Interviewer: The target is the XisI protein from Cyanobacteriota.

Target sequence: MQTIFDKEHDHYQIVDLGWDKHRRIYNCVMHLDIKDGKIWIQRNQTDKLLADELVAMGVPKKDIVLGLQPVYAREYTGYGVA

Starting binder sequence: MSSSESAAERRRRQLREQIRRIVQYIFELEEVERSGGGSPEERRAFEARLRARLRRRARRILAR

Predicted structure:
Amino acid sequence: MQTIFDKEHDHYQIVDLGWDKHRRIYNCVMHLDIKDGKIWIQRNQTDKLLADELVAMGVPKKDIVLGLQPVYAREYTGYGVA
Amino acid sequence: MSSSESAAERRRRQLREQIRRIVQYIFELEEVERSGGGSPEERRAFEARLRARLRRRARRILAR
Repeated sequence: MQTIFDKEHDHYQIVDLGWDKHRRIYNCVMHLDIKDGKIWIQRNQTDKLLADELVAMGVPKKDIVLGLQPVYAREYTGYGVA
Repeated sequence: MSSSESAAERRRRQLREQIRRIVQYIFELEEVERSGGGSPEERRAFEARLRARLRRRARRILAR
């Protein structure tokens, strides 16, 4: 498992790479962006509630965008829309 | 020599720090879980310590 950080464009990933016997493992476990002064959660394959953890760390809900949700659903989450 | 930082630059730097902390937290938990290290009780204790550290350093970064 490895981290892939592009600090120039603010793309941050955890990627799982390997083999499960004959099966190739290549999976983005987590992908976060910084865009327009907000943290975008683009992918979360963990059992942790990343948005809740960010709030507990002091990030206001309005500055967290659930990018893994379609735009029309974001209005009902209590997080930022964009 | 001025070390002034724009508000936008400060916010970006602060958000990068929060991302660094949560990524490290998740990475460490996923590594332990994948390796099967320790008993379930030891893994829960480890998670609790990391989570407390993550939350103890919570800042009013974005409230300013």

Designer: All structures and binding outcomes here are computed predictions, not experimental measurements.

Interviewer: The first swap in the binder is R51K. Arg51, on helix 2, forms a salt bridge with the target's Glu53. What happens?

Designer: Predicted binding is weaker than for the starting design. Lysine keeps the salt bridge, but the binder's Gln18 and Leu54 lose contact with target Met57. Preserving the charge may not be enough if the shorter side chain changes how the helices settle.

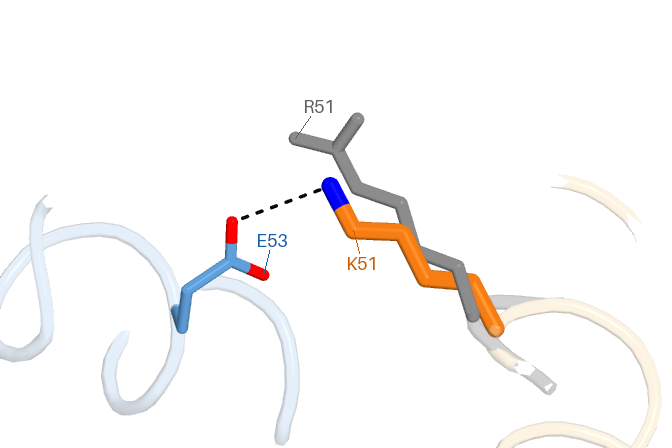
R51K beside target Glu53, with the old side chain in gray, the new one in orange and target residues in blue. In every panel, a dashed line is a polar contact in that particular model; some don't hold up in repeat predictions, and the text doesn't count them.

Interviewer: On binder helix 1, Ile19 nestles among the target's Tyr12, Leu32, Ile34 and Ile39. What does I19E do?

Designer: It brings a large predicted loss, and the binder cannot be placed reliably on the target. The likely cause is the cost of burying a negative charge among mostly nonpolar side chains.

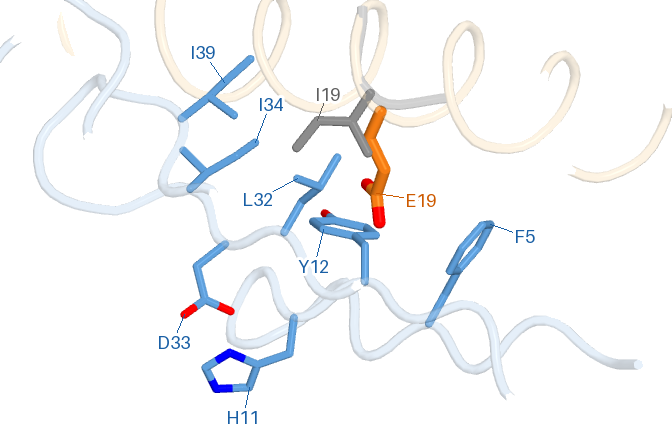
I19E laid onto the earlier design's pose, near target Tyr12, Leu32, Ile34 and Ile39.

Interviewer: How about F27I? Phe27 lies against the target's Met1, Gln2, Thr3 and Ile14.

Designer: Predicted binding is about the same, so Phe27 stays. Isoleucine only grazes target Thr3 and Ile14, which suggests that the ring's broader contact is dispensable.

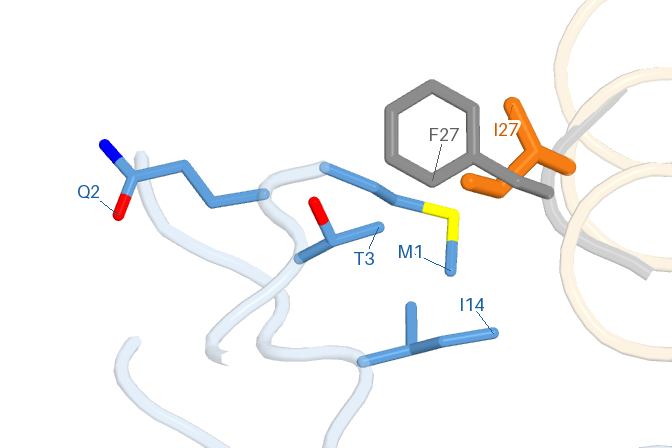
F27I with target Met1, Gln2, Thr3 and Ile14.

Interviewer: R53A trims a helix 2 arginine that has no lasting contact with the target. Does that matter?

Designer: The prediction is essentially unchanged, and the swap is not kept. Alanine does not engage the target either, as expected for a position outside the interface.

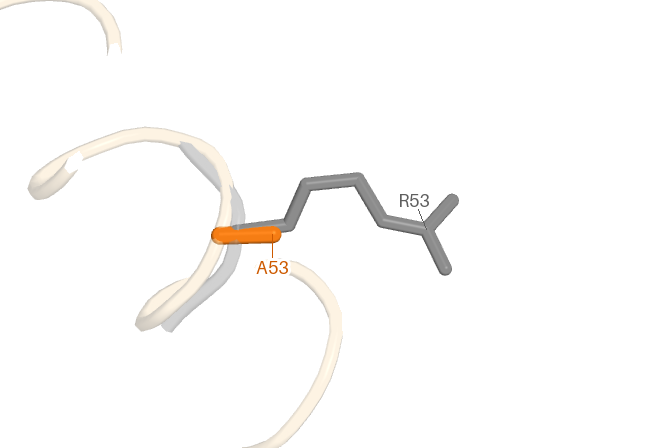
R53A, with no target residue close enough to be drawn.

Interviewer: Take E47H+L54V. In the binder, Glu47 makes a salt bridge to target Lys48, and Leu54 touches target Met57.

Designer: This variant is predicted to bind more weakly. Histidine loses the salt bridge and finds no stable partner. Valine still reaches Met57, but binder Gln18 lets go of that residue. Either swap could be responsible.

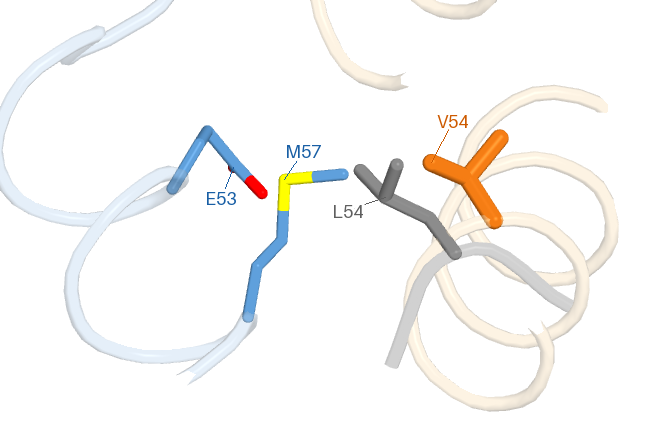
L54V near target Glu53 and Met57.

Interviewer: What about F27N, replacing the ring that rests on target Met1, Gln2, Thr3 and Ile14?

Designer: That is a predicted loss. Asparagine just brushes Met1, Thr3 and Ile14. Isoleucine's contacts are sparse too, so contacts alone don't explain the difference. Asparagine's small polar side chain and poor fit to a helix may be the reason.

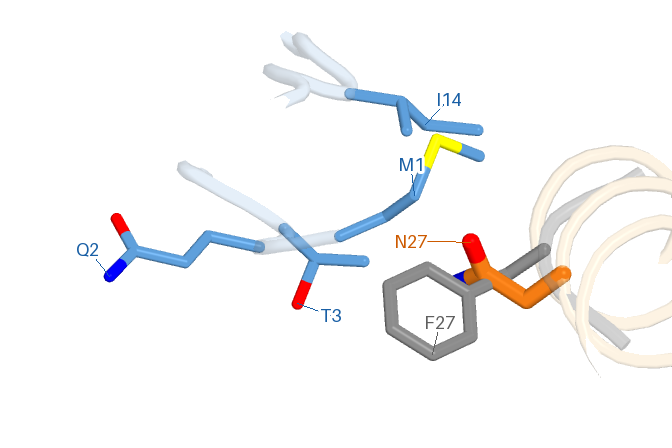
F27N with target Met1, Gln2, Thr3 and Ile14.

Interviewer: On binder helix 2, Arg55 forms a salt bridge with target Glu53 and touches target Ala56. How does R55I fare?

Designer: Predicted binding is stronger, and this becomes the best design so far. Isoleucine gives up the salt bridge but stays against Ala56. The binder's Arg51 now also lies along Glu53, and its Arg59 hydrogen-bonds to the Ala56 backbone. A compact nonpolar group probably suits that alanine, while Arg51 already supplies a charged partner for Glu53.

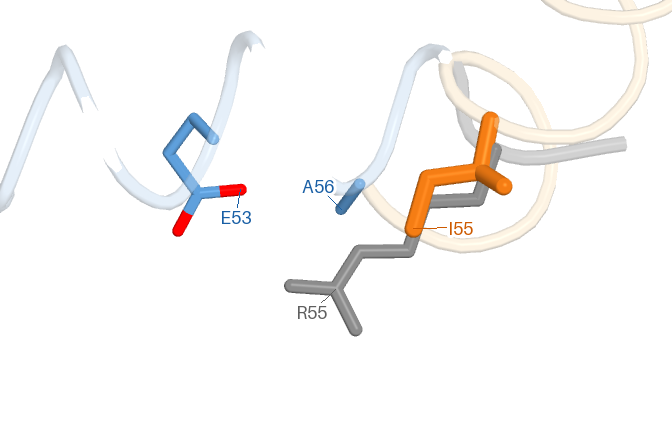
R55I beside target Glu53 and Ala56.

Interviewer: With R55I carried forward, the next swap is L15F. Leu15 sits against the target's Ile34, Gly37, Lys38 and Ile39.

Designer: The variant is predicted to bind more weakly than the best design so far. Phenylalanine keeps those neighbours and also reaches target Asp63, so the contacts offer no clear explanation. The rigid ring may fit this spot less comfortably than leucine.

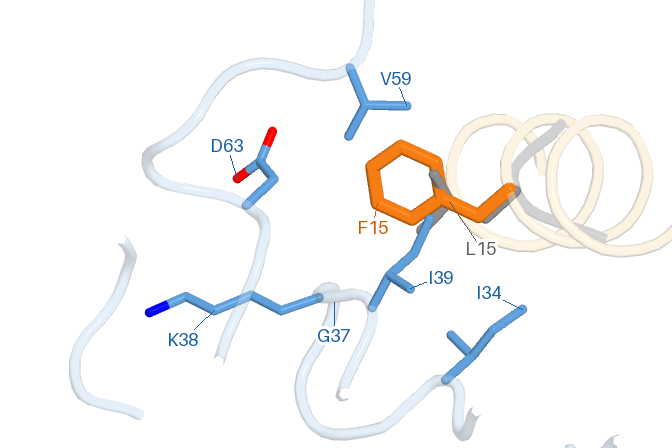
L15F among target Ile34, Gly37, Lys38, Ile39 and Asp63.

Interviewer: And R16V? On the target, Arg16 forms a salt bridge with Asp10, hydrogen-bonds to Tyr12 and the Lys7 backbone, and touches Ile34.

Designer: Predicted binding is much weaker. Valine retains only the Ile34 contact, and binder Arg12 loses its hydrogen bond to the backbone of target Glu8. This polar patch seems to need arginine's reach, charge and hydrogen-bond donors.

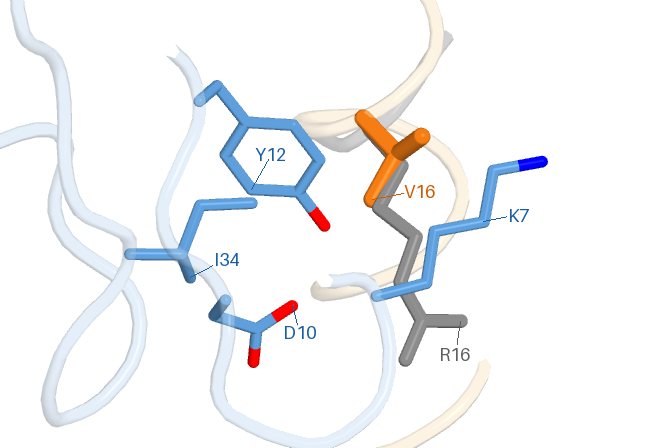
R16V with target Lys7, Asp10, Tyr12 and Ile34.

Interviewer: Consider I19Y+V23R. Ile19 meets target Tyr12, Leu32, Ile34 and Ile39, while Val23, a helical turn along, meets target Phe5, Ile14 and Met30.

Designer: The predicted loss is large, with no dependable bound arrangement. Tyrosine may crowd the target's strands, and arginine brings charge to a nonpolar surface, but their effects cannot be separated.

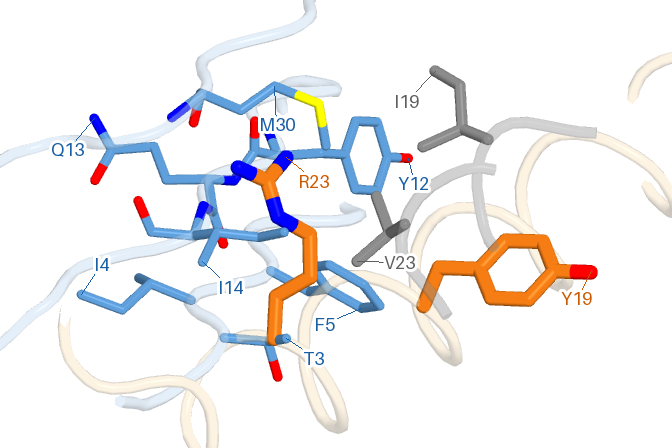
I19Y+V23R laid onto the earlier design's pose, near target Phe5, Tyr12, Ile14 and Met30.

Interviewer: What comes of L15G+A58V? Leu15 covers target Ile34, Gly37, Lys38 and Ile39, and Ala58 touches target Met57.

Designer: This pair is predicted to bind far more weakly, and where the binder sits becomes uncertain. Glycine removes a hydrophobic side chain and tends to loosen helices, while valine adds bulk near Met57. Both could contribute.

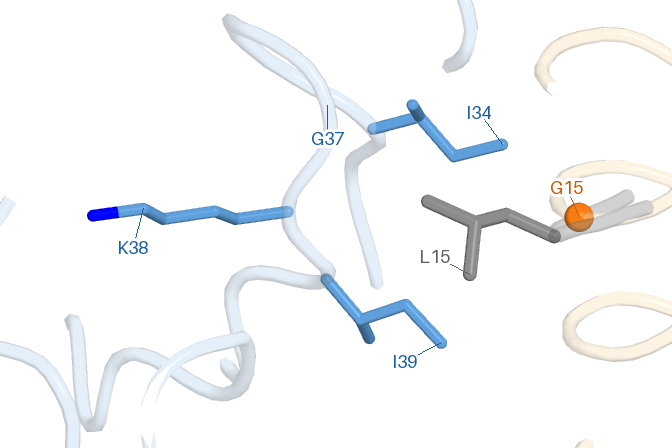
L15G laid onto the earlier design's pose, beside target Ile34, Gly37, Lys38 and Ile39.

Interviewer: Next is R16W+R34W. Arg16 engages target Lys7, Asp10, Tyr12 and Ile34, and Arg34 has a salt bridge to target Asp16.

Designer: Predicted binding is far weaker, and no trustworthy model of the complex emerges. Tryptophan cannot form either salt bridge, and its bulk may add to the problem. The R16V result makes position 16 a plausible cause, without clearing position 34.

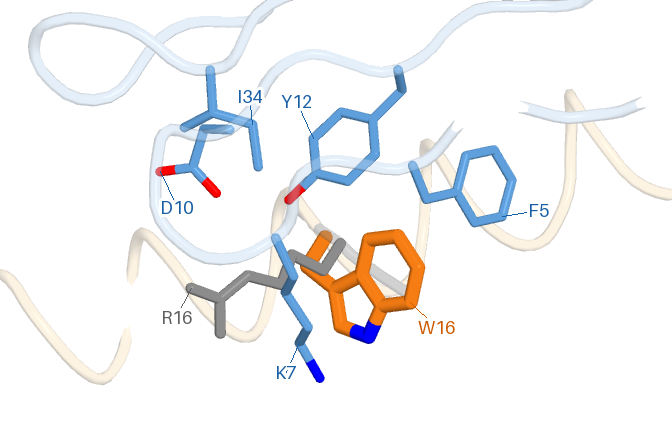
R16W near target Phe5, Lys7, Asp10, Tyr12 and Ile34.

Interviewer: How does I19L+L54Y do? Ile19 contacts target Tyr12, Leu32, Ile34 and Ile39, and Leu54 leans on target Met57.

Designer: It gives a large predicted loss. Leucine keeps the same partners as isoleucine, but tyrosine hardly reaches Met57, and binder Gln18 no longer rests against that methionine. Poorer packing there could be the cause, as could leucine's different branching at position 19.

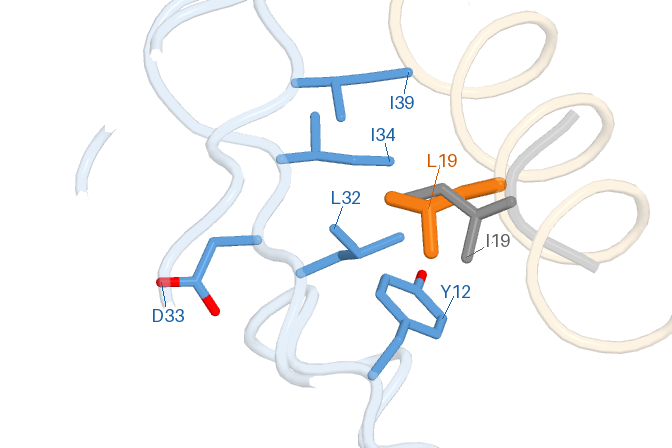
I19L among target Tyr12, Leu32, Ile34 and Ile39.

Interviewer: And I22L+I26P? Ile22 touches the target's Leu54 and Met57, and Ile26 touches its Ile14, Met30, Lys48 and Leu50.

Designer: Much weaker binding is predicted, with the binder's placement unresolved. Proline is the likelier culprit, since it lacks the backbone hydrogen-bond donor needed in the middle of a helix, though this variant doesn't isolate it.

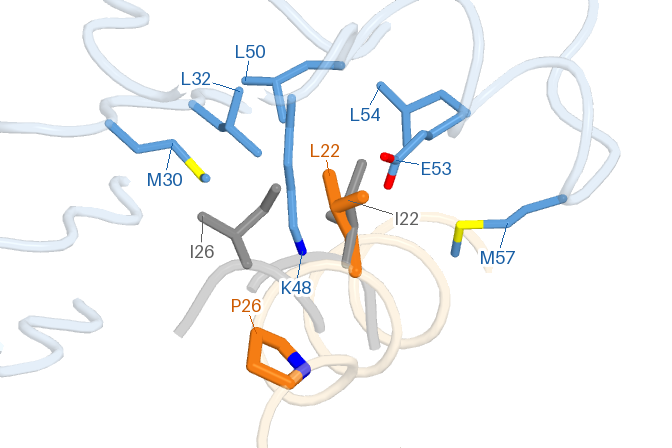
I22L+I26P near target Met30, Lys48, Leu50, Leu54 and Met57.

Interviewer: F27H puts a different ring where Phe27 meets target Met1, Gln2, Thr3 and Ile14. What is the result?

Designer: Predicted binding holds about level, and Phe27 is retained. Histidine lies against Met1 and Thr3 and hydrogen-bonds to the Met1 backbone. Taken with isoleucine and asparagine, this suggests that either a ring or a sizeable nonpolar group will serve here.

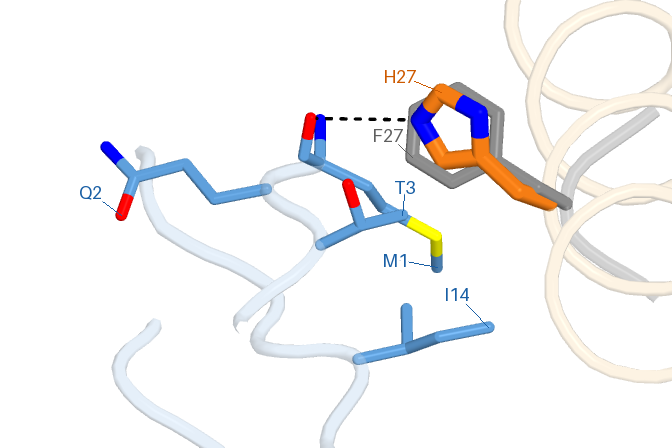
F27H with target Met1, Gln2, Thr3 and Ile14.

Interviewer: The binder's Arg20 has no consistent partner on the target. What does R20I change?

Designer: There is no appreciable predicted gain or loss, so it is not adopted. Isoleucine picks up target Phe5, Lys7 and Tyr12, but binder Arg16 loses its hydrogen bond to the Lys7 backbone and its contact with target Ile34. These changes may cancel out.

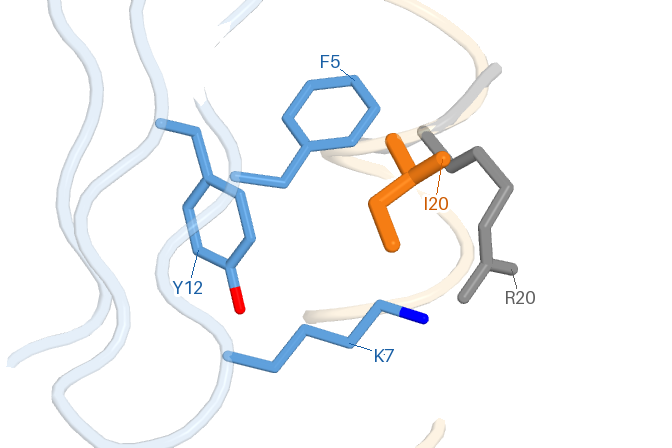
R20I beside target Phe5, Lys7 and Tyr12.

Interviewer: What about Q18L+I22L? Gln18 touches target Met57 and hydrogen-bonds to its backbone, and Ile22 sits on target Leu54 and Met57.

Designer: This variant is predicted to bind more tightly, so both swaps join R55I in the best design so far. Leu18 loses the hydrogen bond but stays on Met57, and Leu22 keeps isoleucine's partners. Binder Arg16 also settles against target Lys7 and Tyr12. Leucines favor helices and may give the methionine better nonpolar surroundings, though neither swap can be credited alone. The result also points toward proline as the problem in I22L+I26P.

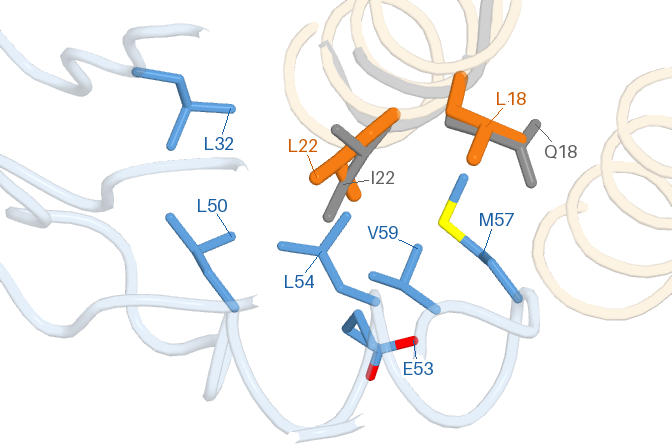
Q18L+I22L near target Leu50, Leu54, Met57 and Val59.

Interviewer: Now R12Y+I19W. Arg12 forms a salt bridge with target Asp10 and hydrogen-bonds to the backbone of target Lys7 and Glu8. Ile19 lies among target Tyr12, Leu32, Ile34 and Ile39.

Designer: The outcome is a large predicted loss. The new tyrosine hydrogen-bonds to the target's Asp10, Tyr12 and Lys7 backbone, but the salt bridge and the Glu8 bond are gone. Tryptophan keeps target Tyr12 and Leu32 while trading Ile34 and Ile39 for Phe5, Ile14 and Met30, and binder Val23 loses Phe5. The missing charge, the ring's intrusion on Val23's space, or both could explain it.

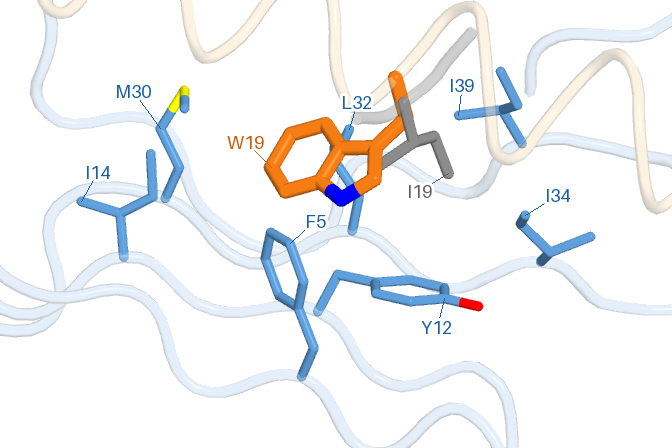
I19W among target Phe5, Tyr12, Ile14, Met30, Leu32, Ile34 and Ile39.

Interviewer: Which design is best overall?

Designer: The one carrying Q18L+I22L+R55I. It is predicted to bind more tightly than the starting design, and its interface is modelled with confidence.

Final binder sequence: MSSSESAAERRRRQLRELIRRLVQYIFELEEVERSGGGSPEERRAFEARLRARLIRRARRILAR

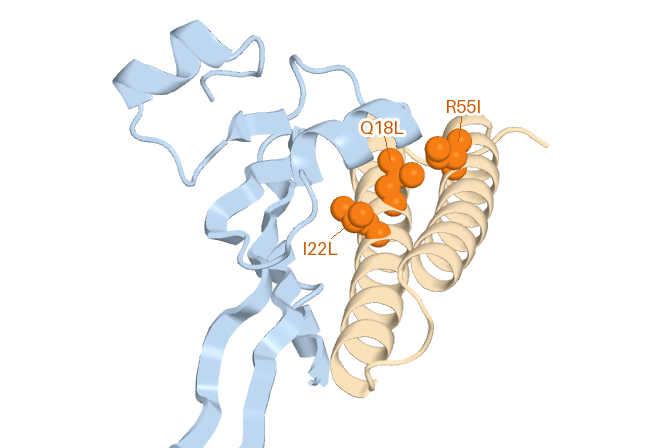
The whole final complex, with the target in pale blue, the binder in pale orange and the side chains changed by Q18L+I22L+R55I as orange spheres.

Interviewer: So what does this target want from a binder?

Designer: The predictions favor an aliphatic stripe along binder helix 1, with Leu15, Ile19, Val23 and Ile26 covering the target's strands. Position 19 looks especially demanding: every variant that changes it shows a large predicted loss, although only glutamate appears there without a second swap.

Around the target's Ala56 and Met57, they favor nonpolar side chains of modest size: leucines at binder positions 18 and 22, taken together, and isoleucine at 55, with binder Leu54 and Ala58 retained.

They also favor arginine at binder position 16, facing target Asp10, and at 51, facing target Glu53. The salt bridges from binder Arg12, Arg34 and Glu47 may help too, but that evidence comes only from paired swaps. Binder positions 20, 27 and 53 allow some freedom.

The binder changes to avoid, on these predictions, are negative charge or larger aromatic rings within the aliphatic stripe, loss of Arg16, and asparagine at 27. Arginine, glycine and proline in that stripe are probably best avoided as well.